Substitutions in a nanobody designed against a bacterial EthD domain-containing protein

The target was a bacterial EthD domain-containing protein: MIKTIGLLTRKDDWTHEQFMKHWVEVHAPLAHAVPGLRRYVQNHIKGERTRADIPATEVAIDGIAELWFDDQAALEAAAQTPEMKALHADGAKFIGRIRSYVIDEKTVIG

The starting nanobody, numbered sequentially along its chain, was: QVQLQESGGGLVQPGGSLRLSCAASGSIFNVLILGWYRQAPGKQREPVAISRSDGSTRYAEPVKGRFTISRDNAQNKVYLQMNSLKPEDTAVYYCWLVLREDLDPSWGQGTQVTVSS

Backbone model:
């Protein structure tokens, strides 16, 4: 399994509520159709927690997307499909900023 | 925007079968993705089944082996054959589709499926 995480920030002229609604109602059905996408999780941010001993980052995030594929080849093959291209095109309608990471998961407590 | 109308819902005993139908107001031949979602009371809509433009399908885990999506391009209809129904399948079922040129999904009005003894 290979996992990616996207940190998503809404477009400036969208509210957080509009972002969350579009993400679950429009974007999620498109994701369901992507070939080879084994698991897709939308983390809808409900609030922030802060620590007095560690300054918060300045980057605002509206959502965290998690995607799993069998391997890098499956991810690259999915990227060529019309379903993934549609997903990305839809993302560009409501996501103003994104940073994505390839993740190596280390399970400490199962 | 394509208009969609579901039919075929109703009350059925556990273990029974239903076939849902969805009539589209236009050709579904060039639709990018079509499928079925469901929404149980107090829950969010969840995917059930999709059919891609190349004819391949995907099913949600709770319905695999029990539900079959199909389409009739000549009649512009989409079907969901539901077998071995369980009380957990009780929901409003919505058909939906996405056009290649317009990525906002079109949704039907929904049809109620109730599985109860």
């Amino acid at each position: 399994m290979i996992k990616t995480i996207g940190l998503l920030t809404r477009k400036d002229d969208w509210t957080h509520e509009q972002f969350m609604k579009h993400w679950v109602e429009v974007h999620a059905p498109l994701a369901h159709a992507v070939p080879g996408l084994r698991r897709y999780v939308q983390n809808h941010i409900k609030g922030e927690r802060t620590r007095a001993d560690i300054p918060a980052t300045e980057v605002a995030i509206d959502g965290i997307a998690e995607l799993w594929f069998d391997d890098q080849a499956a991810l690259e093959a999915a990227a060529q499909t019309p379903e993934m291209k549609a997903l990305h095109a839809d993302g560009a309608k409501f996501i103003g900023r994104i940073r994505s990471y390839v993740i190596d998961e280390k399970t400490v407590i199962g | 925007q394509v208009q969609l109308q579901e039919s075929g819902g109703g009350l059925v005993q556990p273990g029974g079968s239903l076939r849902l139908s969805c009539a589209a107001s236009g050709s579904i031949f060039n639709v990018l993705i079509l499928g079925w979602y469901r929404q149980a009371p107090g829950k969010q809509r969840e995917p059930v089944a999709i059919s891609r433009s190349d004819g391949s399908t995907r099913y949600a885990e709770p319905v695999k082996g029990r539900f079959t999506i199909s389409r009739d391009n000549a009649q512009n209809k989409v079907y969901l054959q539901m077998n071995s129904l369980k009380p957990e399948d009780t929901a409003v079922y919505y058909c939906w589709l996405v056009l290649r040129e317009d990525l906002d999904p079109s949704w039907g009005q929904g049809t109620q499926v109730t599985v109860s003894s």

All structures and binding effects described here were computed rather than measured.

1. Ile50His + Arg58Gln changed the binder's CDR2, where Ile50 rested on target His32 and Ala33, and Arg58 lay against His32 and hydrogen-bonded to the target backbone at His32, Val34 and Leu37. The prediction was a far looser binder, so the starting design remained the baseline. The variant could not be placed reliably on the target. Losing the arginine's hydrogen bonds was a plausible cause, but the two substitutions could not be judged separately.

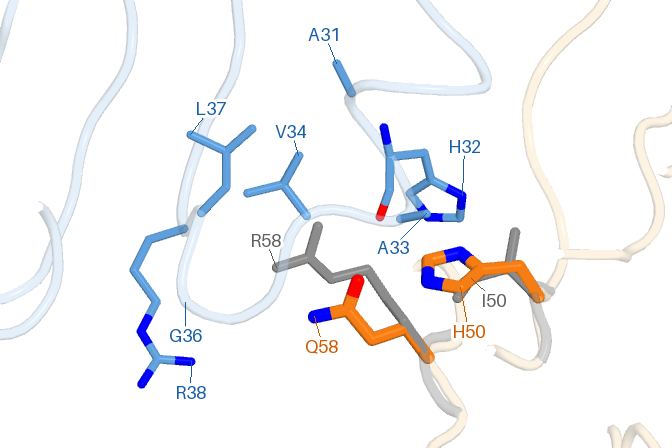
Ile50His + Arg58Gln is overlaid on the baseline pose near target His32, Ala33 and Val34, with old side chains gray, new ones orange and target residues blue. Dashes in these pictures mark polar contacts in a single prediction; the discussion ignores those that don't recur across predictions.

2. Leu32Ala shortened a binder CDR1 residue that touched target Pro82. It appeared highly detrimental to predicted binding and was dropped. No dependable bound structure emerged, leaving the cause uncertain.

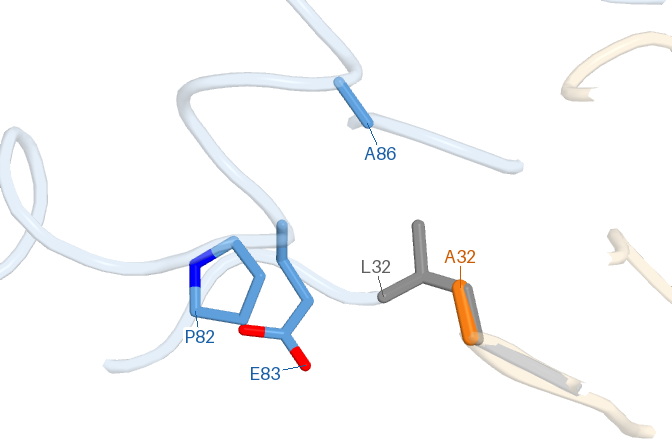
Leu32Ala is overlaid on the baseline pose beside target Pro82, Glu83 and Ala86.

3. Leu103Tyr replaced a CDR3 leucine that lay against target Ala86, Ala89 and Asp90. As I read the prediction, this was a gain for binding, and the variant became the baseline. The tyrosine kept both alanine contacts but not the one with Asp90. Alanines leave a helix surface fairly flat, which may have suited a broad aromatic ring.

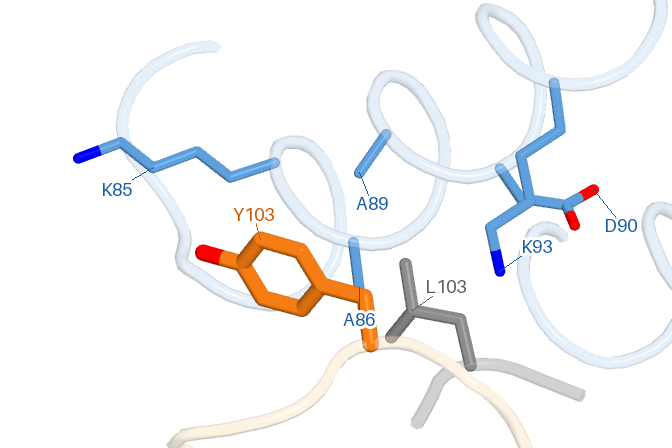
Leu103Tyr is shown with target Lys85, Ala86, Ala89 and Asp90.

4. Ser53Ala + Pro105Gln altered a CDR2 serine with no lasting target contact and a CDR3 proline that touched target Val26. Bearing both substitutions, the binder was predicted to bind more strongly, and both were carried forward. Ala53 also lacked a steady partner, whereas Gln105 hydrogen-bonded to the Val26 backbone and leaned on target Leu30. Binder Arg45 gained a bond to the backbone of target Glu25 and binder Val98 met Leu30, while binder Asp104 lost its salt bridge to target Lys93. Glutamine can donate a hydrogen bond where proline cannot, a plausible advantage that this pair alone did not establish.

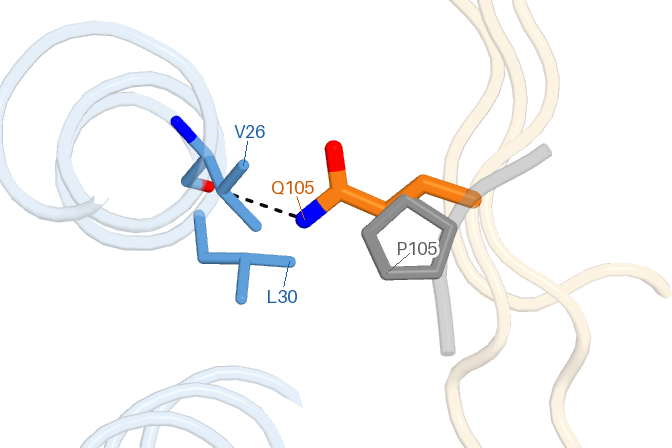
Pro105Gln is shown with target Val26 and Leu30.

5. Asn30Asp added a negative charge at a binder CDR1 position with no persistent target contact. In the model, this variant engaged the target about as strongly as the baseline did, and it was not retained. The aspartate found no partner either, which probably explained the indifference.

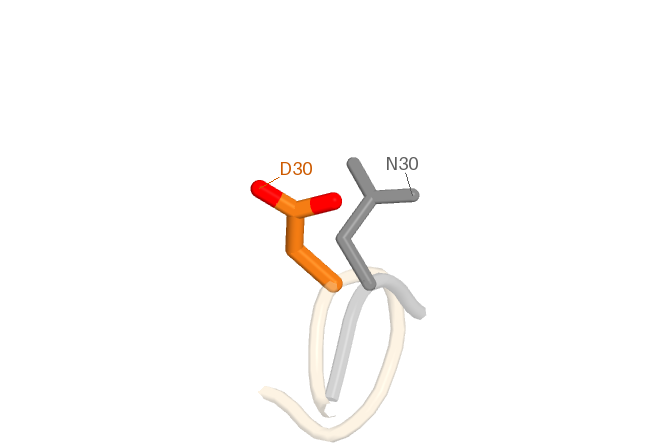
Asn30Asp is shown with no target residue near enough to draw.

6. Val98Asp replaced a CDR3 valine that sat against target Leu30. For this variant, predicted binding deteriorated sharply, and the baseline stood. Asp98 still reached Leu30, but binder Gln105 shifted its packing from Leu30 to target Val26. Binder Arg45 and Tyr103 also lost contacts with target Glu25 and Lys85, respectively. The likely cost was stripping water from a carboxylate to hold it against a hydrophobic side chain.

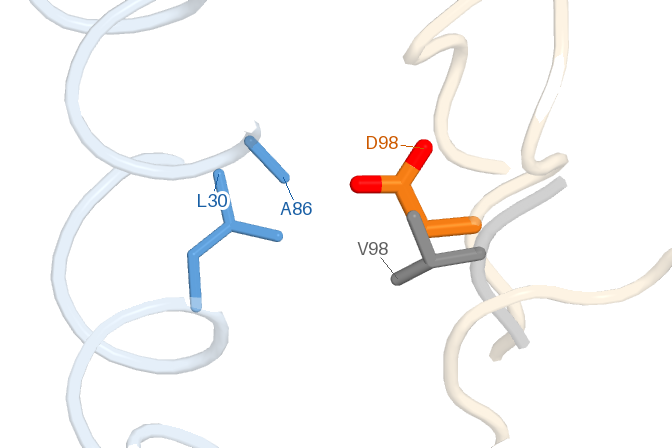
Val98Asp is shown with target Leu30 and Ala86.

7. Tyr103Val removed the CDR3 ring that by now covered target Lys85, Ala86 and Ala89. The binder was computed to be looser than the baseline, so tyrosine stayed. Valine touched target Leu30 and Ala86, and the backbone of binder Asp102 gained a hydrogen bond to target Lys93. The small side chain presumably spanned too little of the helix.

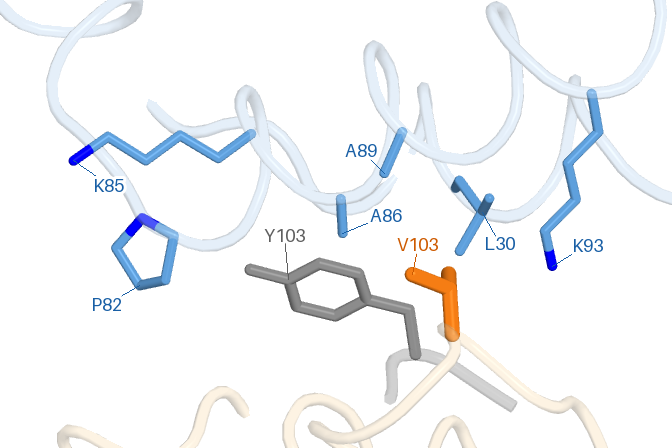
Tyr103Val is shown with target Leu30, Lys85, Ala86 and Ala89.

8. Arg52Trp exchanged a CDR2 arginine that hydrogen-bonded to the backbone of target Ala33 and lay along Pro35 and Glu83. The substitution appeared detrimental to modelled binding and was set aside. Tryptophan kept the Ala33 bond, packed against Ala33 and Glu83 and hydrogen-bonded to Glu83, but left Pro35. Binder Tyr37 gained a bond to the backbone of target Pro29. However, binder Ile50 lost target Ala33, and binder Arg58 lost its packing on target His32 and its bond to Leu37. The bulky ring may have disturbed its neighbours while also removing a positive charge near Glu83.

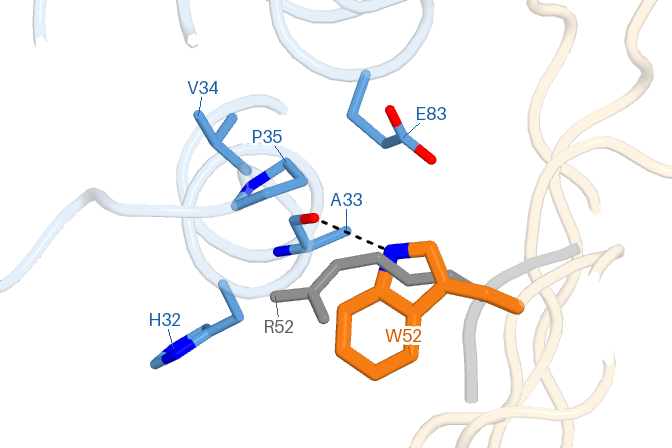
Arg52Trp is shown with target Ala33, Pro35 and Glu83.

9. Leu32Asp put an acid in place of the CDR1 leucine, which then touched target Pro82 and Glu83. I read the computed result as a gain for binding, and this variant became the baseline. Asp32 made no steady target contact, but binder Ile33 moved from target Ala33 to Pro82, and binder Tyr37 gained contact with target His32 and a bond to the Pro29 backbone. Binder Arg58 lost its His32 packing and its bond to target Leu37. The interface may have settled differently, though the contacts did not explain why aspartate helped when alanine had hurt the starting design.

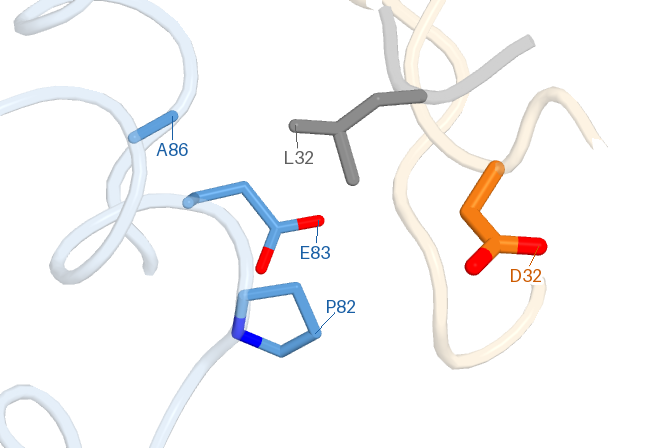
Leu32Asp is shown with target Pro82, Glu83 and Ala86.

10. Tyr103Leu + Gln105Lys changed two CDR3 residues: the tyrosine on target Lys85, Ala86 and Ala89, and the glutamine on target Val26 and Leu30. Bearing this pair, the binder was expected to bind much less strongly, and neither substitution was kept. No trustworthy pose was found. Leucine had already fared worse than tyrosine, but the lysine's share of the loss was unknown.

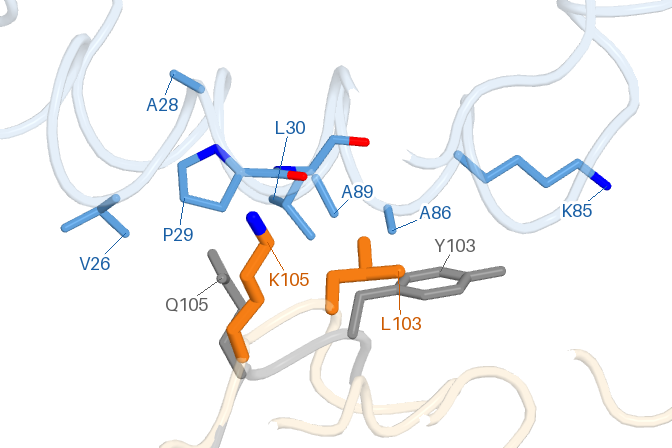
Tyr103Leu + Gln105Lys is overlaid on the baseline pose near target Val26, Leu30, Ala86 and Ala89.

11. Ala53Ser restored the original CDR2 serine where alanine now touched target Pro82 and bonded through its backbone to Glu83. The variant was predicted to engage the target about as strongly as the baseline did, so alanine remained. Serine kept both contacts and added a hydrogen bond to Glu83, while binder Arg58 lost one to target His32. This tolerance suggested that Pro105Gln had supplied the gain in variant 4, although the surroundings had since changed.

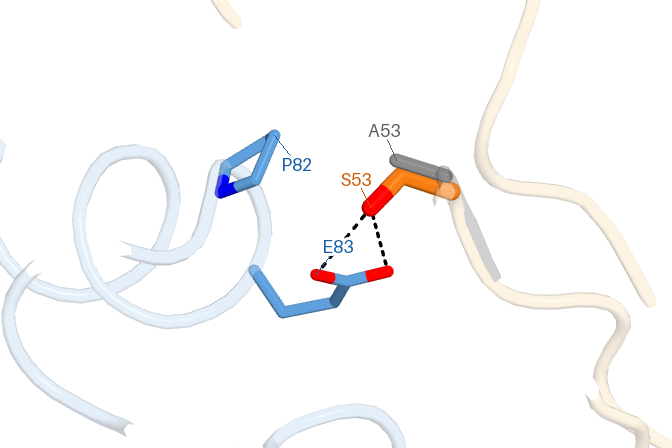
Ala53Ser is shown with target Pro82 and Glu83.

12. Ile50Tyr + Arg58Ser replaced the CDR2 isoleucine on target His32 and Ala33 and the arginine that bonded to both backbone and side chain of His32. For this variant, modelled binding deteriorated greatly, and the baseline was unchanged. Tyr50 kept the isoleucine's partners, but Ser58 had none, and binder Arg52 came away from target Glu83. Serine was probably too short to stand in for arginine, though crowding by the tyrosine could also have contributed.

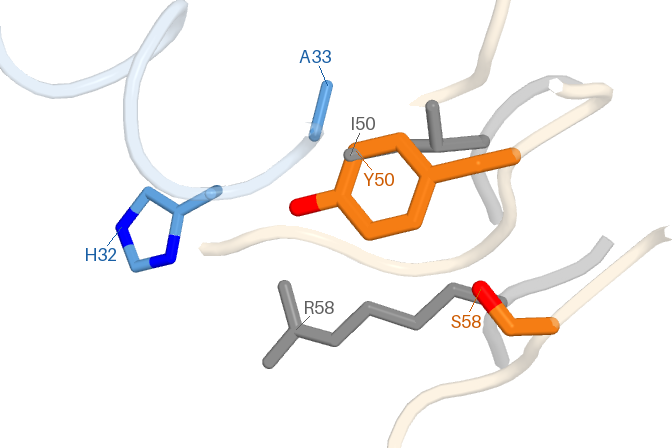
Ile50Tyr + Arg58Ser is shown with target His32 and Ala33.

13. Tyr103Ile put a branched side chain where the CDR3 ring met target Lys85, Ala86 and Ala89. The calculation indicated a looser binder, and tyrosine was retained. Isoleucine held both alanines but not Lys85, and its backbone and that of binder Asp102 bonded to target Lys93. Binder Trp96 and Val98 gained contacts with target Pro29 and Leu30, respectively, while binder Ile33 lost target Pro82 and binder Arg58 lost a bond to target His32. The additions apparently could not replace the ring's coverage of the helix.

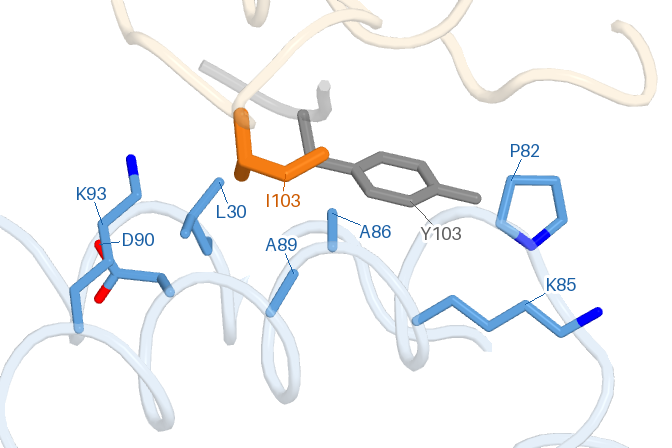
Tyr103Ile is shown with target Lys85, Ala86, Ala89 and Lys93.

14. Gln105Leu removed the CDR3 amide from a residue that bonded to the backbone of target Val26 and touched Leu30. It appeared severely detrimental to predicted binding and was discarded. Leucine still touched Leu30 but could not form the hydrogen bond, and binder Tyr37 lost its bond to target Pro29 and its contact with His32. Hydrophobic packing alone seemed insufficient here.

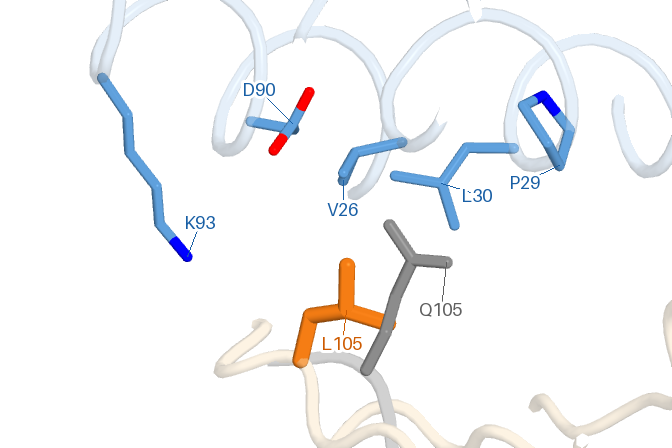
Gln105Leu is shown with target Val26, Pro29 and Leu30.

15. Arg52Lys + Ala53Leu changed the CDR2 arginine contacting target Ala33, Pro35 and Glu83 and the alanine contacting target Pro82 and Glu83. As I saw it, the prediction was a large loss for binding, and the baseline stood. Lys52 formed a salt bridge with Glu83 but gave up Ala33 and Pro35, and Leu53 had no stable partner. Binder Ile33 lost Pro82, and binder Arg58 lost a bond to target His32. The missing backbone bonds or the leucine's bulk may have outweighed the new charge pair.

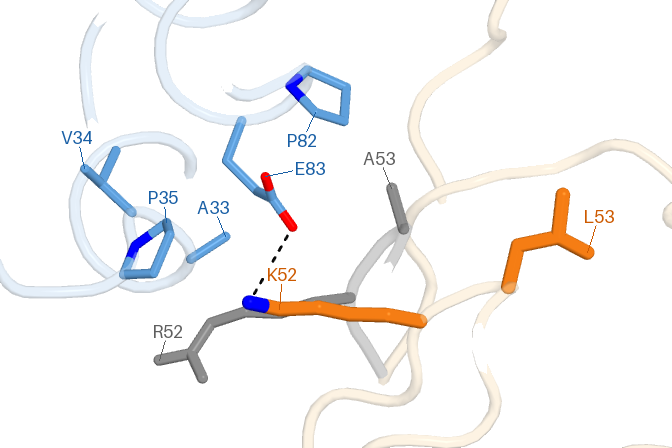
Arg52Lys + Ala53Leu is shown with target Ala33, Pro35, Pro82 and Glu83.

16. Tyr103Ser + Gln105Glu took the CDR3 ring off target Lys85, Ala86 and Ala89 and turned the amide beside target Val26 and Leu30 into an acid. With these substitutions, the binder was computed to bind far less strongly, and both were dropped. Its placement was too uncertain to assign contacts. Serine offers little surface and charged glutamate cannot donate a side-chain hydrogen bond, so either could have been responsible.

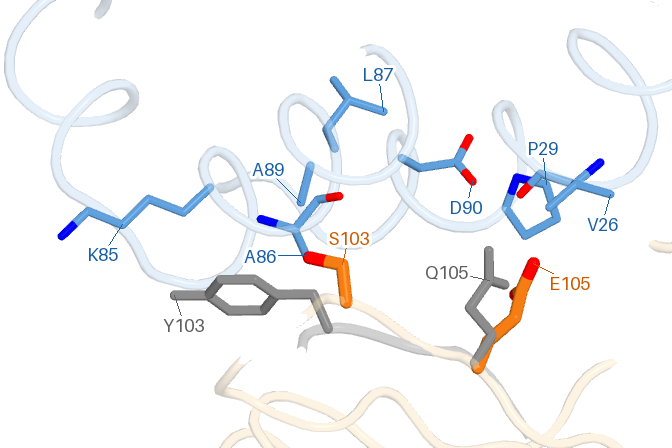
Tyr103Ser + Gln105Glu is overlaid on the baseline pose near target Val26, Lys85, Ala86 and Ala89.

17. Ile33His replaced a CDR1 isoleucine resting on target Pro82 and Glu83. In the prediction, this variant engaged the target much less strongly than the baseline did, so isoleucine stayed. Histidine touched the same residues, while binder Arg58 lost a bond to target His32. A flat, polar ring may have fitted poorly, but the contacts did little to explain so large a loss.

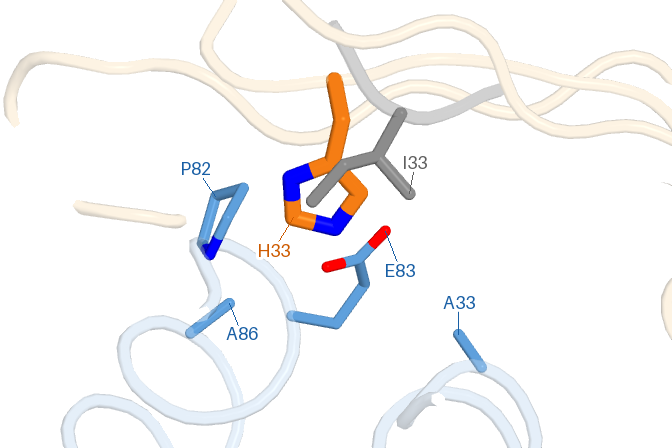
Ile33His is shown with target Ala33, Pro82 and Glu83.

The best design carried Leu32Asp + Ser53Ala + Leu103Tyr + Pro105Gln. Its interface was modelled with confidence, and it was predicted to bind far better than the starting nanobody.

Its sequence was: QVQLQESGGGLVQPGGSLRLSCAASGSIFNVDILGWYRQAPGKQREPVAISRADGSTRYAEPVKGRFTISRDNAQNKVYLQMNSLKPEDTAVYYCWLVLREDYDQSWGQGTQVTVSS

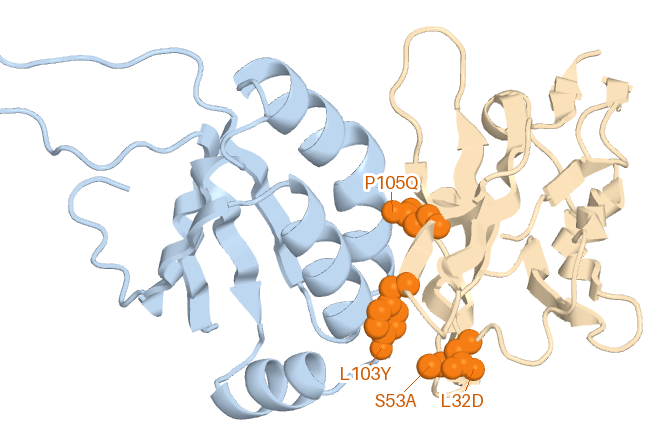
The final complex is shown with the target pale blue, the binder pale orange and the side chains that differ from the start as orange spheres.

Overall, the predictions favored a CDR3 with tyrosine at position 103, spread over target Lys85, Ala86 and Ala89, and glutamine at 105, bonded to the backbone of target Val26. In CDR2 they favored keeping Ile50, Arg52 and Arg58 against the target stretch from His32 to Pro35, where both arginines bonded to the backbone, although positions 50 and 58 were only changed together. Either alanine or serine served at binder position 53. In CDR1 they favored isoleucine at 33, against target Pro82 and Glu83, and, for unclear reasons, aspartate at 32.

The predictions disfavored aliphatic side chains at binder position 103, leucine at 105, aspartate in place of the hydrophobic valine at 98, tryptophan at 52, histidine at 33 and alanine at 32. An extra hydrogen bond or salt bridge to target Glu83 or Lys93 did not ensure better predicted binding when existing contacts were lost along the way.